# Minibinder design review: HTH LytTR-type domain-containing protein

The target was an HTH LytTR-type domain-containing protein from Betaproteobacteria.

Target sequence: MESAIGWEAAHRGPESTSKRRRLALKSGSRTFLVDVEQVDWVEAAGNYLVFHAGRERYTVRLTMREMEPRLAAANIVRIHKSTFVNLDRVKSIEPIHAGDHLVTLQDGTELVMSRTYRPRVNAALFLDDSPR

Starting binder sequence: QRVHQANPEPGFAILWALIQRNDRRYIRAVKAGAPEAELDRLYEQAERAADFPDAGSISEEELQALLQDPEFRAILRRLQ

Modelled complex:
Amino acid sequence: MESAIGWEAAHRGPESTSKRRRLALKSGSRTFLVDVEQVDWVEAAGNYLVFHAGRERYTVRLTMREMEPRLAAANIVRIHKSTFVNLDRVKSIEPIHAGDHLVTLQDGTELVMSRTYRPRVNAALFLDDSPR
Amino acid sequence: QRVHQANPEPGFAILWALIQRNDRRYIRAVKAGAPEAELDRLYEQAERAADFPDAGSISEEELQALLQDPEFRAILRRLQ
């Protein structure tokens, strides 16, 4: 059974982190337990998602739709039909062509945020981007 | 960078590299101040590749052209 349904040891007691979540990423015959907070960004290609976590890259047979609610809980939001980004890793967002935006991560990675996802990204950044 | 993948389908690498290459071309053209028509074309090309369900959507003619592209080949090598 392939599982990206997180292994959650959520505990709000004083002795643990308030929300430590791990993703069980099955890649081939191996299952990697990845702290969701270490995920920098995720991209889709066909039937696969590629999780970028620091120097590690995990390619897993999962869909964007399947993962979206799990990642959103960790401030990892959808910016494009094929891309999630951890907002804690974003260095800058600047407008570019046709209402799209260029998202630059702290490590220099450059990603496109499509105009369709702009309102939800602004909401996640606690920004009110009224069209006036 | 360490890659954790146990022998994905051959088409994954091709499709992934195409998507990366098209995105890089679009971003590079934006930063270079390319004409609006060129940006529209590159944007649409990148969006189309992102919609492909697998590498079978890539025509044989397009694949042969990609295999001649040094940037595509470089990206494909990094997957390994």

All structures and binding effects were predicted by computation rather than measured.

## I27F/K31A/L39A

The interaction made by the I27F/K31A/L39A candidate was predicted to lose much of its strength against the starting baseline. Binder I27 had nestled against target L102, E110 and V112, while binder K31 had formed a salt bridge with target E110 and binder L39 had touched target H97. The candidate could not be placed reliably, so no single mutation could be blamed.

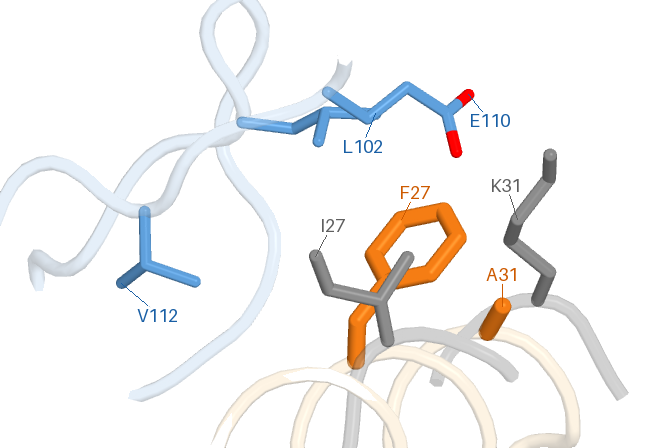
I27F and K31A beside target L102, E110 and V112, with old side chains gray, new ones orange and target residues blue. Each close-up shows one of several predicted models, with close polar atoms joined by dashes; the text goes by what most predictions agree on, which may be fewer bonds.

## I19Y

The I19Y form was predicted to grip the target less tightly and was dropped. In the binder's first helix, isoleucine had rested against target A45, and tyrosine touched both A44 and A45. The added contact did not explain the loss, though a bulky, polar ring may have suited these small alanines poorly.

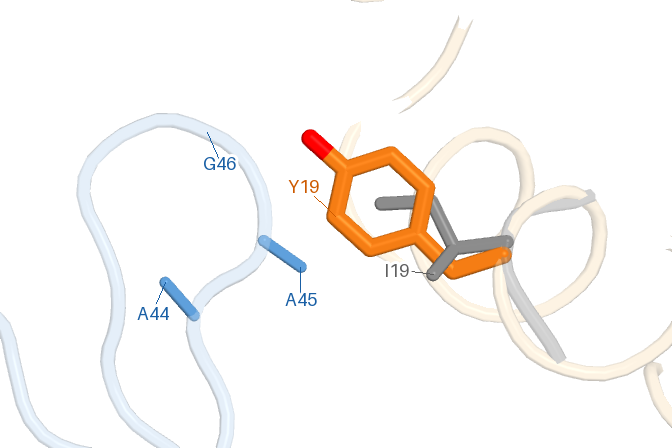
I19Y beside target A44, A45 and G46.

## D23R

D23R yielded a binder expected to hold the target more firmly, and it became the baseline. Aspartate at this first-helix position had made no lasting contact, whereas arginine formed a salt bridge with target E43 and leaned on L111. Its longer reach plausibly helped, although binder Q1 and D51 lost some packing.

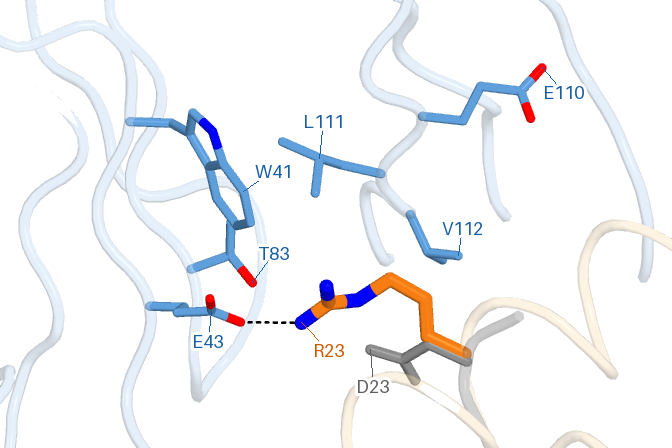
D23R among target W41, E43, L111 and V112.

## V30I/E36V/E47M

Built from the D23R baseline, V30I/E36V/E47M was the weaker predicted binder and was set aside. In the second helix, binder M47 kept a backbone hydrogen bond to target K81 but gave up glutamate's salt bridge to K81 and hydrogen bond to target H80. Binder I30 still met target I96, and position 36 still only grazed target H97. The lost polar contacts were a plausible cause, though not an isolated one.

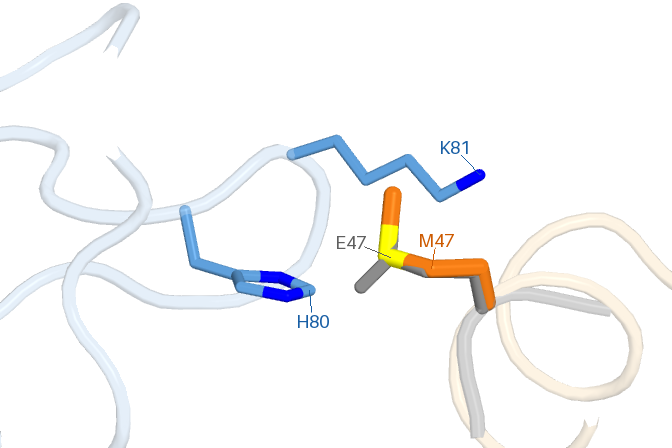
E47M beside target H80 and K81.

## R2F/I19L/E47Y

For R2F/I19L/E47Y, the model indicated impaired binding, so the baseline stood. Binder F2 preserved the backbone pairing with target R55 and R57, and binder L19 stayed against target A45. Tyrosine at position 47 lay against target H80 and V112 but lost glutamate's bonds to H80 and K81. This again suggested a preference for an acid there, although the other mutations may have contributed.

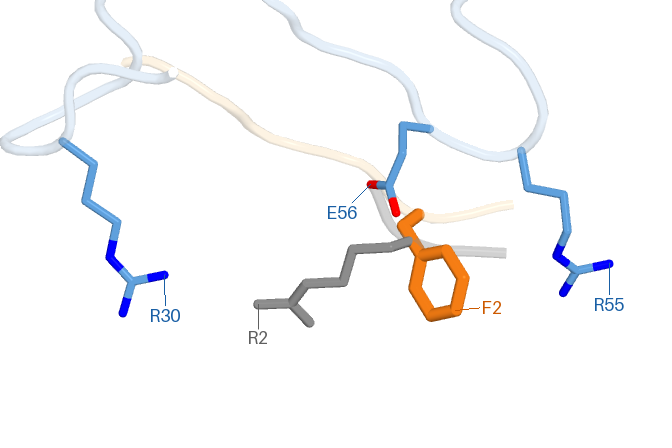
R2F beside target R30, R55 and E56.

## L39I

The L39I interaction kept the baseline's predicted strength, and the mutation was not adopted. Both isomers touched target H97 from the binder's second helix, which suggested that side-chain branching mattered little there.

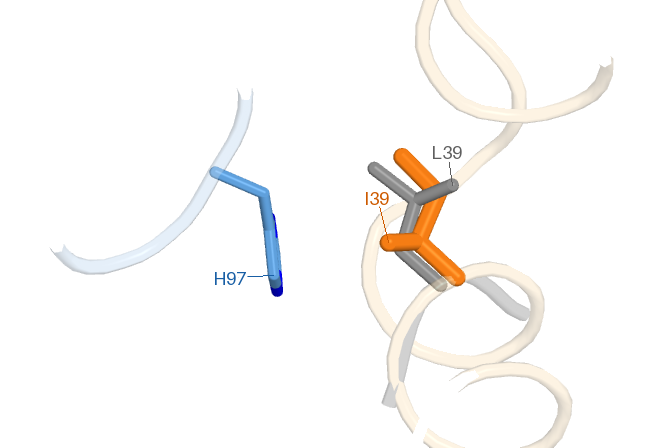
L39I beside target H97.

## P8V

The P8V form gripped the target more tightly in the model and joined D23R in the baseline. Valine, like proline, contacted target Y48 from the loop before the first helix. Elsewhere, binder V3 and N7 gained contacts with target R57 and G28, respectively, and target V50 exchanged binder F12 for W16. Removing proline's backbone constraint may have let the neighboring segments settle better.

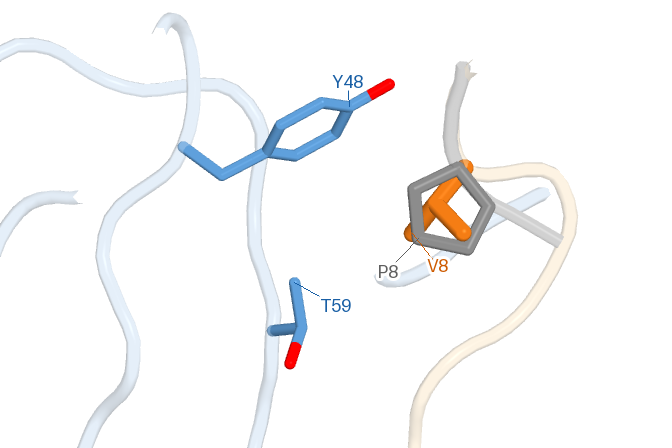
P8V beside target Y48 and T59.

## Q5E

Q5E produced a binder predicted to hold on about as firmly as the baseline, which stayed unchanged. Glutamate preserved this loop residue's hydrogen bond and packing with target T59, consistent with either an amide or a carboxylate serving as the partner.

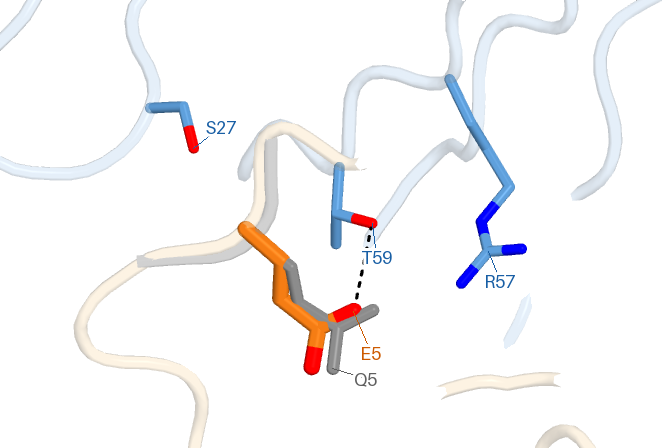
Q5E beside target S27, R57 and T59.

## A6H

The A6H candidate was computed to be neither stronger nor weaker and was not retained. This loop position kept its backbone hydrogen bonds with target S27 and G28. Histidine added packing against S27 without apparent benefit.

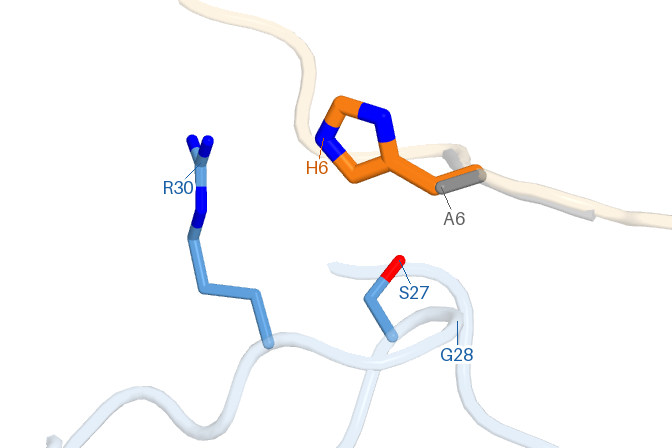
A6H beside target S27, G28 and R30.

## W16S

Modelling W16S gave essentially unaltered binding, leaving the baseline in place. The first-helix tryptophan had hydrogen-bonded to target E43 and covered A45, V50 and R57, whereas serine only brushed A45. New contacts from binder F12 to target V50 and binder V8 to target T59 may have compensated, but the large ring appeared dispensable.

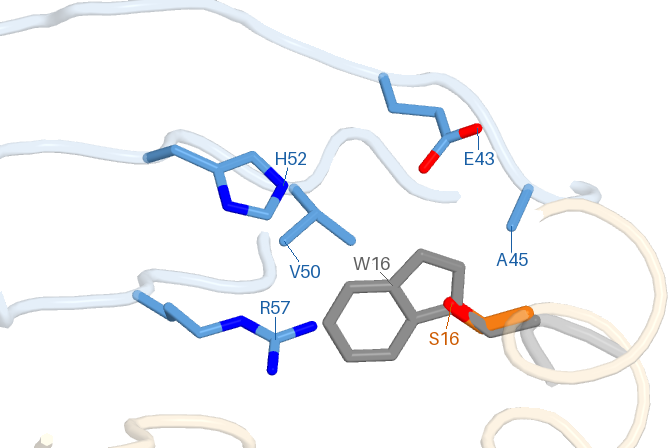
W16S among target E43, A45, V50 and R57.

## A6G/F52Y/Q68N

The A6G/F52Y/Q68N interaction was expected to match the baseline's strength, and none of the mutations was kept. Glycine loosened the loop's contacts with target S27 and G28. Binder position 52 only skimmed target G46 with either ring, and position 68 had no steady partner before or after. All three sites seemed peripheral.

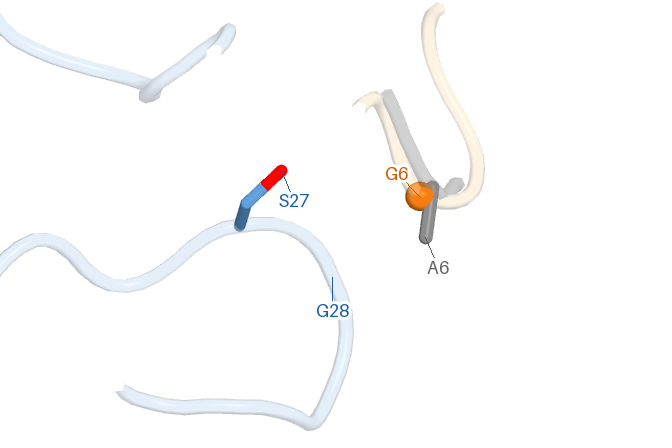
A6G beside target S27 and G28.

## L39W

The L39W form was predicted to grip about as tightly and was not carried forward. Tryptophan maintained the contact with target H97, while binder D40 lost its hydrogen bond to that histidine and binder K31 gained contact with target L102. Position 39 seemed to accept extra bulk without profiting from it.

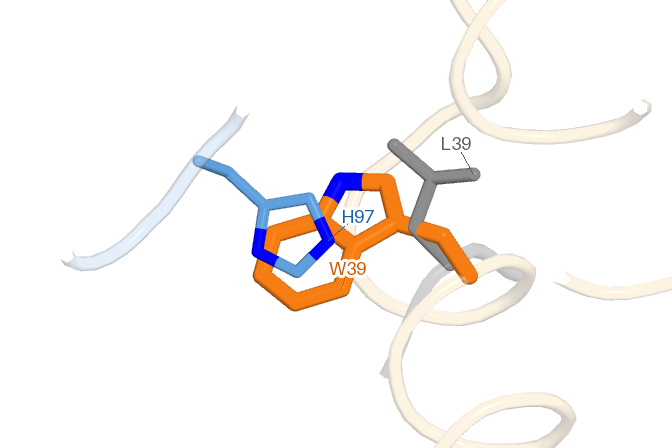
L39W beside target H97.

## F12L/V30I/E47Q

F12L/V30I/E47Q gave a binder with a less firm predicted grip and was discarded. In the first helix, binder L12 still met target Y48 and T59 but no longer reached A45, while binder I30 touched target H97 as well as I96. Binder Q47 kept the hydrogen bonds to target H80 and K81 but, being neutral, lost the salt bridge. The missing ring or the missing charge could have been responsible, and V30I was not ruled out.

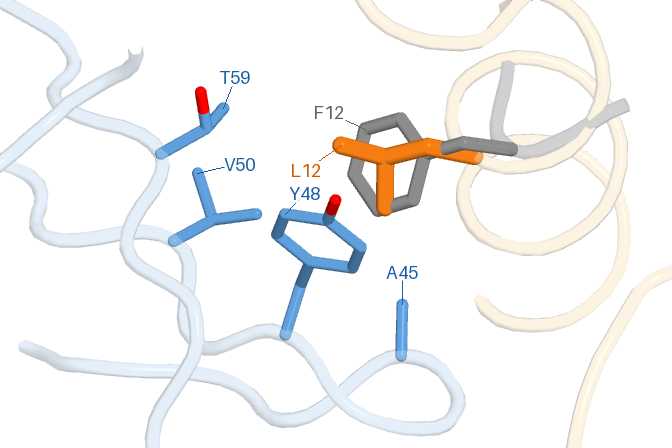
F12L among target A45, Y48, V50 and T59.

## R23E

The R23E candidate was neither stronger nor weaker in the prediction, so arginine stayed. Glutamate traded the contacts with target E43 and L111 for packing against V112 and a hydrogen bond to its backbone. Positive charge therefore seemed unnecessary, and the advantage over aspartate more likely came from being long enough to reach a partner.

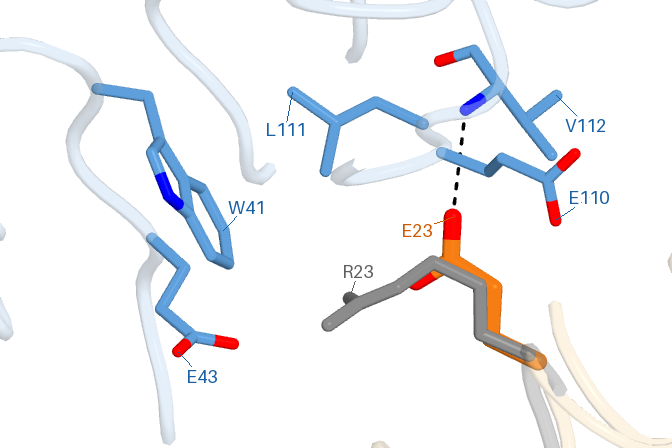
R23E among target E43, L111 and V112.

## Q5E/W16L/Q64E

For Q5E/W16L/Q64E, the model returned improved binding, and all three entered the baseline. Binder L16 lay against target E43, A45 and V50, without tryptophan's hydrogen bond or R57 contact. Binder E5 still bonded to target T59, and binder E64, in the third helix, made no steady contact. Leucine may have fitted the small nonpolar patch better, or added negative charge may have suited the target's basic residues. Q5E alone had been neutral, and the other two were not tested separately.

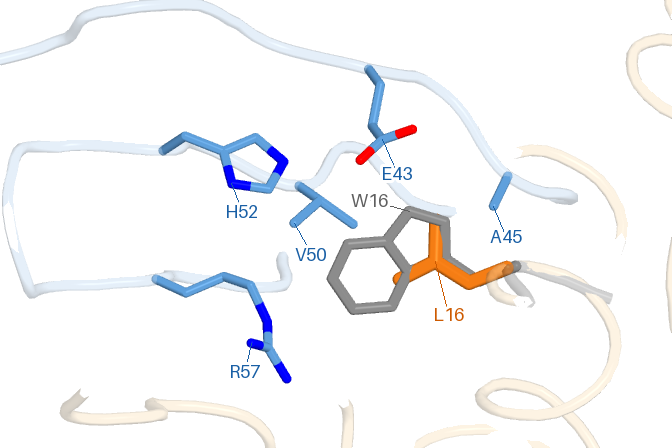
W16L among target E43, A45, V50 and R57.

## V3P

The V3P interaction retained the new baseline's computed strength, and valine stayed. Proline in the binder's short strand largely withdrew from target R57, while binder Q1 shifted from R57 to target H52 and G54. The terminus seemed able to rearrange at little cost.

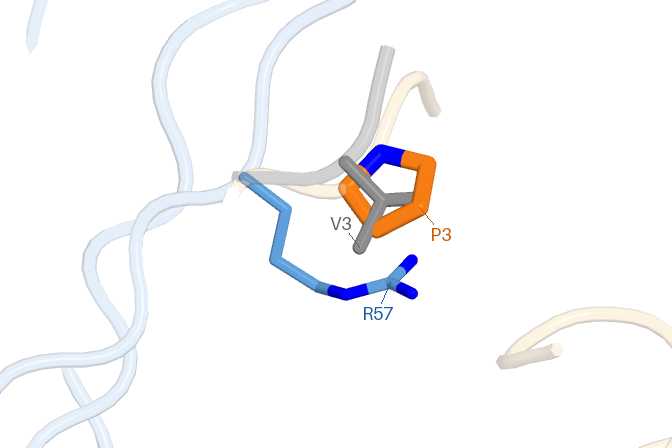
V3P beside target R57.

## R2K

The R2K form was modelled as gripping about as tightly and was not adopted. Lysine kept the backbone pairing with target R55 and R57 and still touched E56, though without the salt bridge. The strand's backbone apparently mattered more than that charge pair.

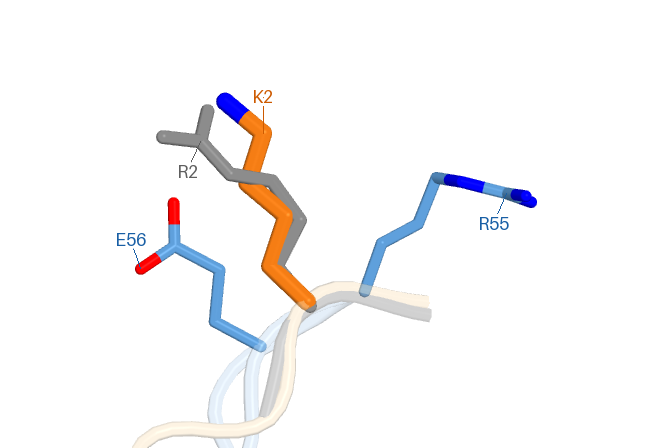
R2K beside target R55 and E56.

## V3A

V3A yielded a binder expected to hold about as firmly, leaving the baseline intact. The shorter alanine scarcely reached target R57, while binder Q1 picked up contacts with target H52, G54 and E56. As with proline, valine's packing appeared replaceable.

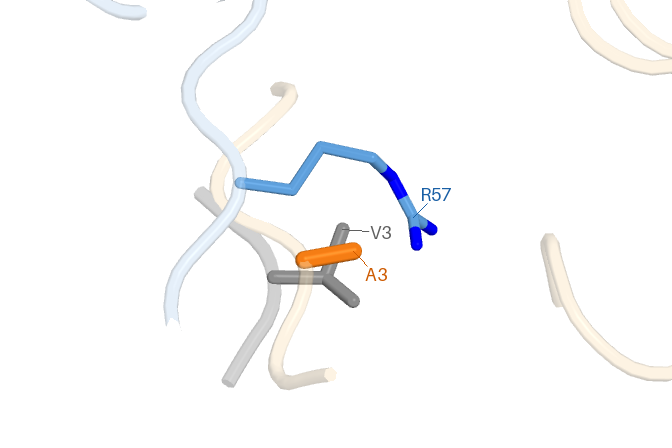
V3A beside target R57.

## Q1K

The Q1K candidate was predicted to be neither the stronger nor the weaker binder and was not kept. Glutamine had touched target R55 and hydrogen-bonded to R57, whereas lysine only grazed E56. This terminal side chain seemed to contribute little.

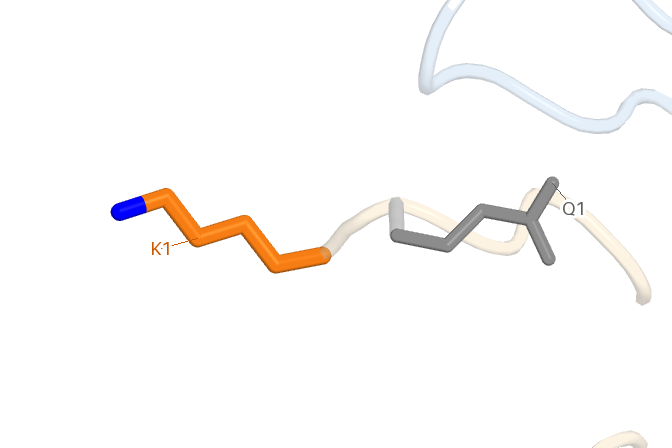
Q1K with the old binder laid onto the new pose and no target residue close enough to draw.

## The final design and what the target wants

The best design carried Q5E/P8V/W16L/D23R/Q64E. It was predicted to bind far better than the starting binder, with a confidently modelled interface.

Final binder sequence: QRVHEANVEPGFAILLALIQRNRRRYIRAVKAGAPEAELDRLYEQAERAADFPDAGSISEEELEALLQDPEFRAILRRLQ

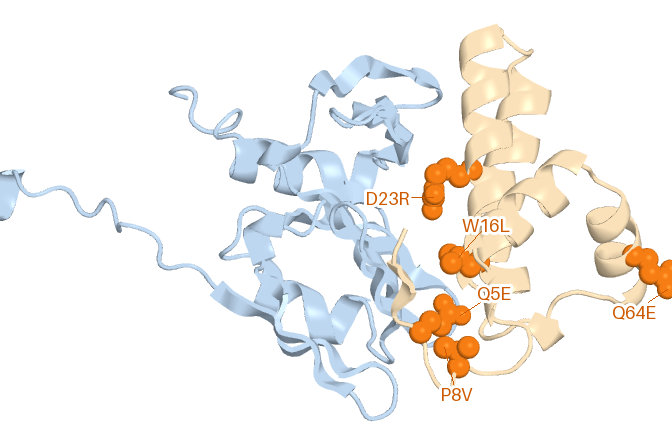
The final complex, with the target pale blue, the binder pale orange and side chains that differ from the start as orange spheres.

The predictions favored a binder whose strand, at positions 2 and 4, paired through its backbone with target R55, R57 and T59, followed by valine rather than proline at position 8. Along the first helix, nonpolar F12, L16 and I19 covered the target patch around A45, Y48 and V50, although position 16 also tolerated serine. Position 23 favored a longer side chain than aspartate, of either charge.

Farther along, the favored designs kept aliphatic I27 and V30 against target L102, V112 and I96, and binder K31 opposite target E110. The second helix met target H97 and presented acidic E47 to target H80 and K81. Binder positions 1, 2, 3, 5, 6 and 39 accepted single substitutions with little predicted change.

The predictions argued against tyrosine at position 19 and most strongly against I27F/K31A/L39A. They also favored keeping E47: every candidate that replaced it was predicted to bind more weakly, though each carried other mutations too.